Researcher: The target is a response regulator receiver domain-containing protein from Chryseolinea, with this sequence: MHFFDSTQKSYQTITLMKRTILLVDDDPFFRFMHERLLLAVRPDFEIRMTEDGAQALQDIHACIAGERNLPDYILLDSEMPGMNGKEFLEAFRTLIFPGKENIQIVLVSTSADPIPLSGYEQYKIMSFTKPIRIDQLKEIIFPEPMVHAMKKH

The starting minibinder is: SLEELLEKAYERMENYKKKYDEVKAMLDEEDDEAIKEELKEILKVAAELIDFFKKLIKELEEAEEEQ

Every structure and outcome here is a computed prediction, not a laboratory measurement.

Is the binder predicted to bind the target better with E22->D?

Modeller: Yes, far better. The swap shortens an acidic side chain on the binder's first helix, which rests against the target's loop residue P131 both before and after. Binder E29 loses its salt bridge to target R133, and binder E41 leaves target R36, so the contacts don't explain the gain. This variant becomes the incumbent.

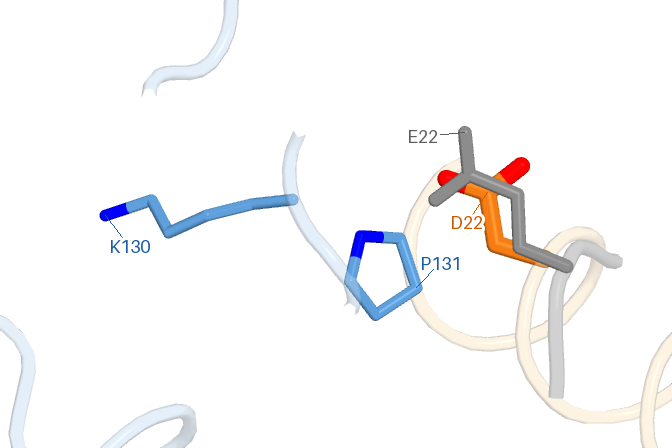
E22->D beside target K130 and P131, with the old side chain gray, the new one orange and target residues blue, as in every close-up. Here and below, any dashes link polar atoms that lie close in one sampled model; only those that persist from model to model count as bonds in the text.

Researcher: Is K19->D + E38->W expected to increase affinity?

Modeller: No; a large decrease is expected, and the binder has no reliable placement. In the incumbent, K19 pairs with target D27 and lies against target F29 and F30, while E38, on the second helix, pairs with target R36. Both salt bridges are removed, and aspartate may repel D27, but the swaps can't be judged separately.

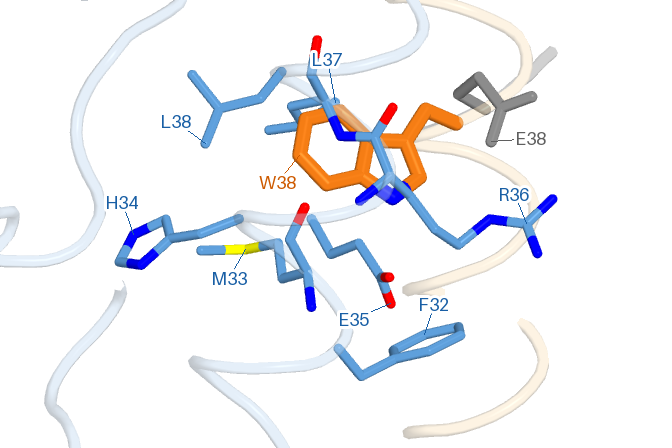
E38->W, overlaid on the earlier pose, near target F32, M33, R36 and L37.

Researcher: Does E38->I sacrifice predicted binding strength?

Modeller: No, modelled strength is preserved. Isoleucine trades the salt bridge for nonpolar contact with target R36 and A40, and binder E41 takes over the pairing with R36. Binder V23 and M26 settle onto target M33, though M26 leaves target P131 and I134, and binder L39 leaves target L37. These shifts may cancel out. The incumbent stays.

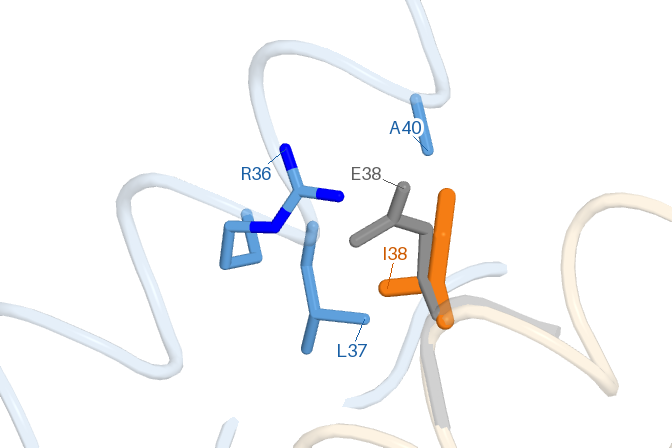
E38->I with target R36, L37 and A40.

Researcher: Does the modelled binding improve with A46->W?

Modeller: No, it is far worse, with no trustworthy arrangement of the complex. A46, on the binder's second helix, sits against the ring of target F29. Alanine offers only a methyl group, and tryptophan's double ring probably cannot fit in that space.

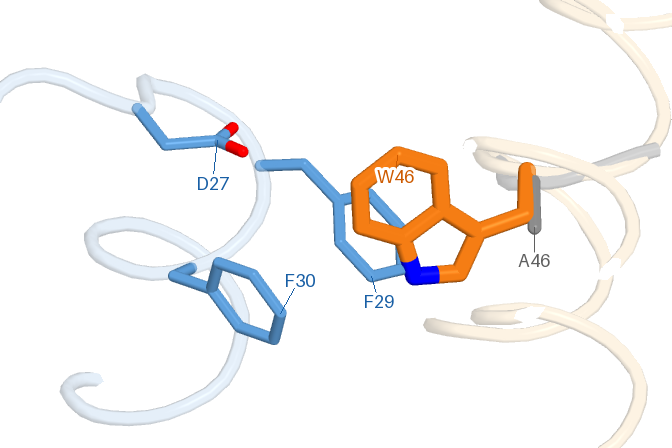
A46->W, overlaid on the earlier pose, near target D27, F29 and F30.

Researcher: Should we expect higher affinity from Y16->V + I35->V?

Modeller: No; a steep decrease is expected, and the docking becomes uncertain. The binder's Y16 lies against target F29, and its I35 against target I134. Valine shrinks both, plausibly leaving hydrophobic surface uncovered, though either swap could be responsible.

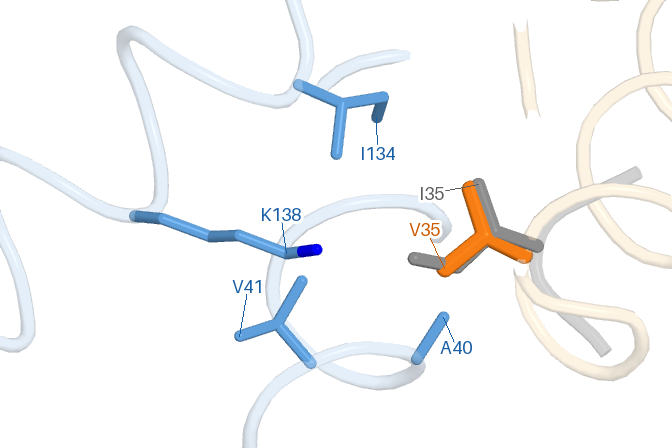
I35->V with target A40, V41, I134 and K138.

Researcher: Does E38->D cost any predicted strength?

Modeller: Yes, the predicted cost is large. The shorter aspartate still forms the salt bridge to target R36. Binder E41 also touches R36, and binder M26 loses target I134, but that loss was tolerated with E38->I. The contacts leave this drop unexplained; keeping the charge pair is evidently not enough.

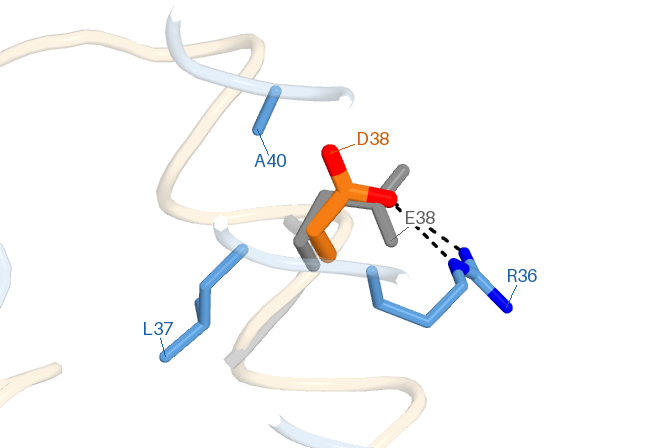
E38->D with target R36, L37 and A40.

Researcher: Is binding predicted to be better with K19->M + E38->R?

Modeller: No, worse. Methionine gives up the salt bridge to target D27, keeps F29 and F30, and reaches target M33, K130 and P131. Binder R12 and Y16 engage D27 instead. Arginine at 38 touches target A40 but puts positive charge beside target R36, while binder M26, L39 and I42 lose target I134, L37 and F32, respectively. Repulsion may contribute, but neither swap is isolated.

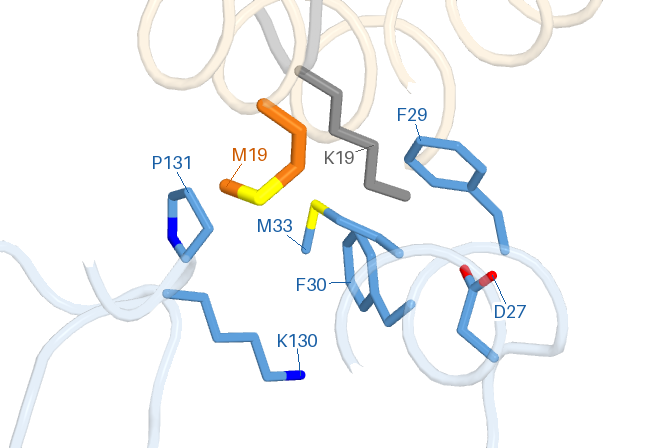
K19->M with target D27, F29, F30, M33, K130 and P131.

Researcher: Is V45->R expected to raise affinity?

Modeller: No; essentially no change is expected. On the binder's second helix, arginine lies against target F29 and F32 just as valine does, presumably using the hydrocarbon part of its side chain. Binder V23 and M26 gain contact with target M33, and binder E41 with target R36, without a net benefit. The incumbent keeps valine.

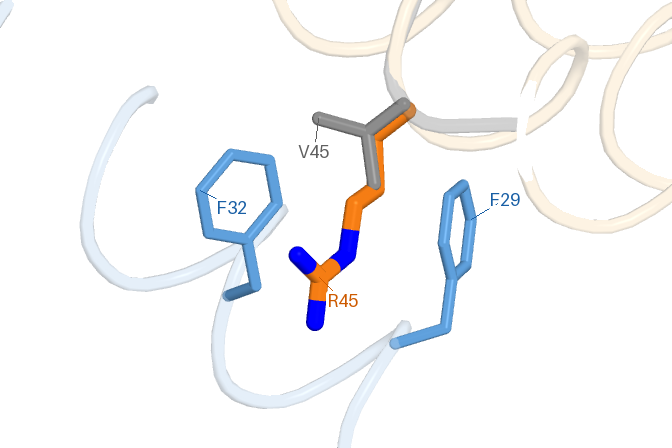
V45->R with target F29 and F32.

Researcher: Does K19->E + I42->A sacrifice modelled binding strength?

Modeller: Yes, a great deal is predicted to go, and no dependable binding mode remains. Binder I42 is central, touching target F29, F32, M33, R36 and L37, and alanine would likely leave a hollow there. Glutamate at 19 also puts an acid where lysine paired with target D27. Either could hurt.

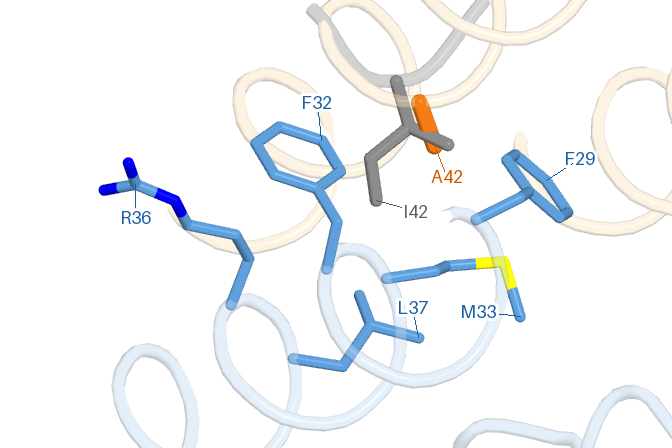
I42->A with target F29, F32, M33, R36 and L37.

Researcher: Is the binder predicted to bind better with V23->N + I35->L?

Modeller: No, far worse, and its position on the target is unresolved. In the incumbent, V23 only grazes target F29 and M33, and I35 meets target I134. Asparagine brings a polar group near a hydrophobic patch, and leucine changes the branching at 35. Which matters more is unclear.

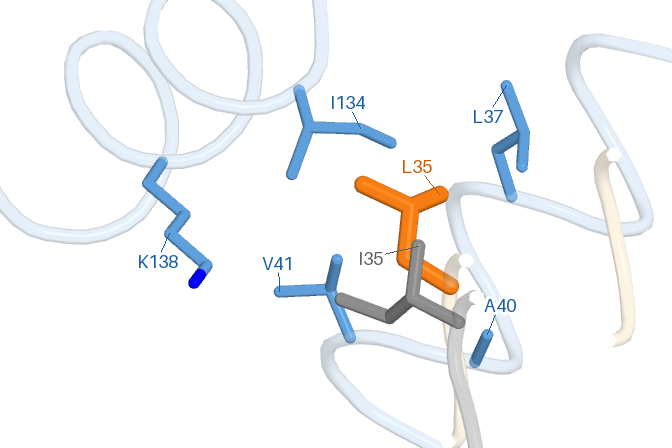
I35->L, overlaid on the earlier pose, near target L37, A40, V41, I134 and K138.

Researcher: Is an increase in affinity expected from L39->I + A46->W?

Modeller: No; a large decrease is expected, without a credible docked structure. Binder L39 normally touches target L37, and isoleucine changes its shape while staying hydrophobic. Tryptophan at 46, facing target F29, causes a comparable drop alone, so this says little about L39->I.

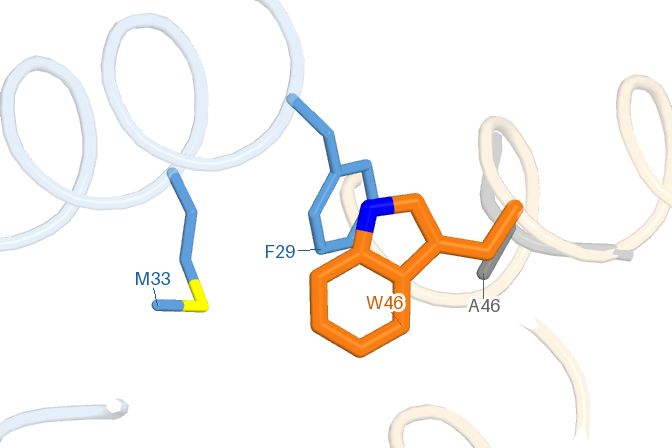
A46->W, overlaid on the earlier pose, near target F29 and M33.

Researcher: Does K19->M + L39->F give up predicted strength?

Modeller: Yes, predicted binding weakens. Methionine again exchanges the D27 salt bridge for wider contact, covering target F29, F30, M33 and P131, while binder Y16 hydrogen-bonds to D27. Phenylalanine keeps target L37 and reaches I134, but binder M26 loses I134 and binder I42 loses target F32. Both variants with M19 fall behind, although each carries another swap.

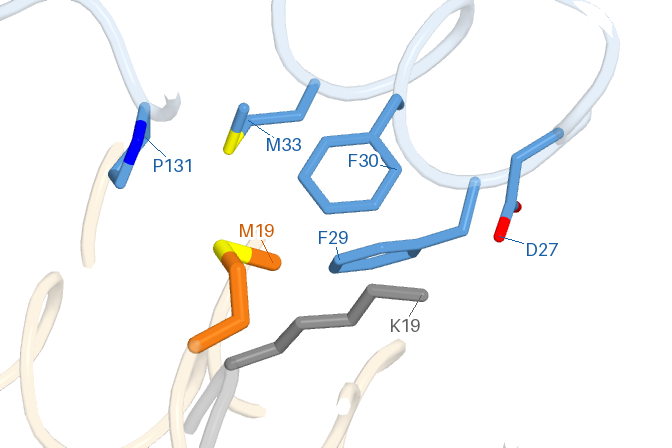
K19->M with target D27, F29, F30, M33 and P131.

Researcher: Does M26->T make the modelled binding better?

Modeller: No, far worse, leaving no convincing fit to the target. From the first helix, the incumbent's M26 reaches target P131 and I134. Threonine is shorter, more polar and less comfortable in a helix, so it probably cannot replace methionine's flexible, nonpolar reach.

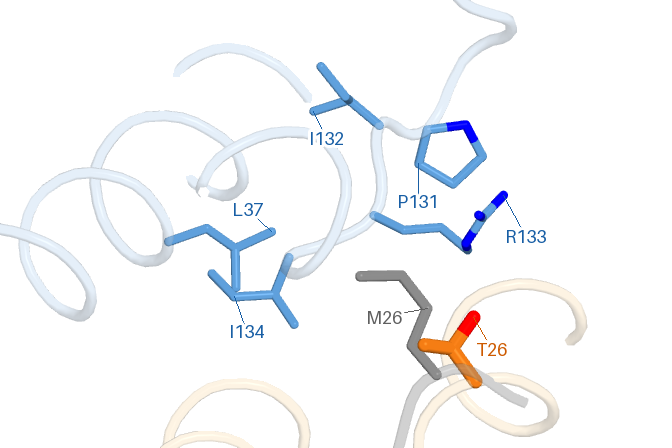
M26->T with target L37, P131, I132, R133 and I134.

Researcher: Is D22->Y expected to increase affinity?

Modeller: No; a decrease is expected. Tyrosine still rests on target P131, but binder M26 loses its contact with that proline. Since aspartate outperforms both glutamate and tyrosine here, a compact side chain may suit this loop best.

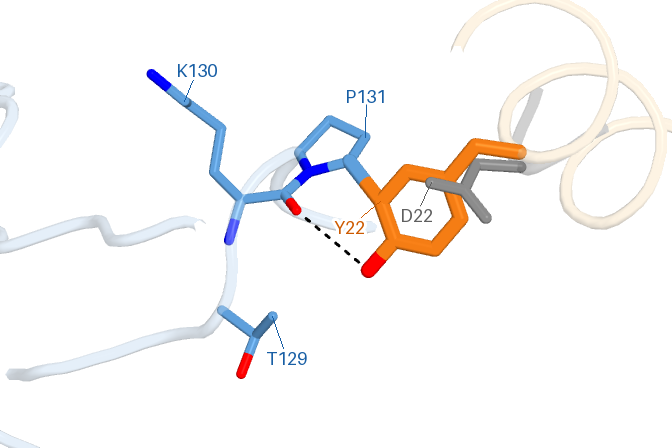
D22->Y with target T129, K130 and P131.

Researcher: Does K19->A + A25->E sacrifice predicted strength?

Modeller: No, predicted strength improves. Alanine at 19 gives up target D27 and F29, keeps F30 and gains P131. Binder R12 now forms a salt bridge with D27, Y16 hydrogen-bonds to it, and N15 touches target T110. Binder position 25, previously without a stable contact, pairs its glutamate with target R133.

Binder M26, L39 and I42 lose target I134, L37 and F32, respectively. Those losses and the new D27 partners also appear with K19->M + E38->R, so they cannot alone explain the outcome. Both swaps enter the new incumbent.

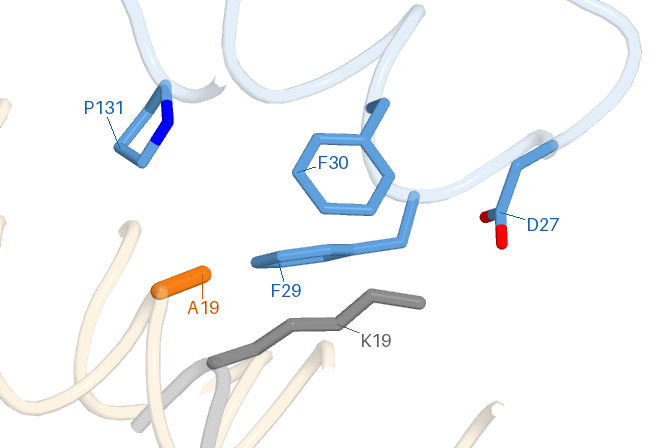
K19->A with target D27, F29, F30 and P131.

Researcher: Is binding predicted to be better with E25->Q?

Modeller: No, about the same. Neutral glutamine loses the salt bridge to target R133 and finds no lasting partner, so that bridge seems dispensable. This points toward K19->A as the source of the preceding gain, although it never appears alone. The incumbent keeps E25.

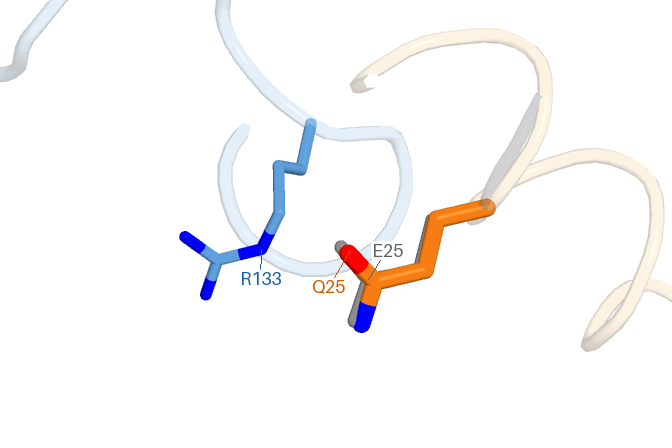
E25->Q with target R133.

Researcher: Which design comes out best overall?

Modeller: The one carrying E22->D + K19->A + A25->E, predicted to bind far better than the start, with a confidently modelled interface: SLEELLEKAYERMENYKKAYDDVKEMLDEEDDEAIKEELKEILKVAAELIDFFKKLIKELEEAEEEQ

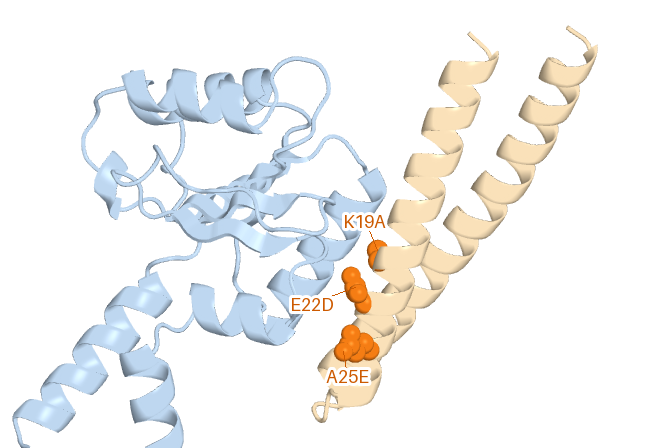
The final complex, with the target pale blue, the binder pale orange and side chains that differ from the start as orange spheres.

Researcher: What does this target want from a binder?

Modeller: The predictions favor nonpolar cover over the target's helical face at F29, F30, F32, M33 and L37. The binder supplies aromatic Y16, central I42, small A46 and L49, with either valine or arginine at 45. Along the target's P131 to I134 stretch, they favor short D22, long nonpolar M26 and, less certainly, I35. Alanine at 19 suits the best design, where binder R12 and Y16 engage target D27 and binder K18 hydrogen-bonds to the backbone of target K130.

Individual salt bridges seem less decisive. Binder E25 and E29 pair with target R133, and E38 with target R36, yet glutamine at 25 and isoleucine at 38 are tolerated.

The predictions argue against tryptophan at binder position 46, threonine at 26, tyrosine at 22 and aspartate at 38. Acids or methionine at 19, arginine or tryptophan at 38, asparagine at 23 and smaller residues at 16 or 42 also look unfavorable, though that evidence comes only from paired swaps.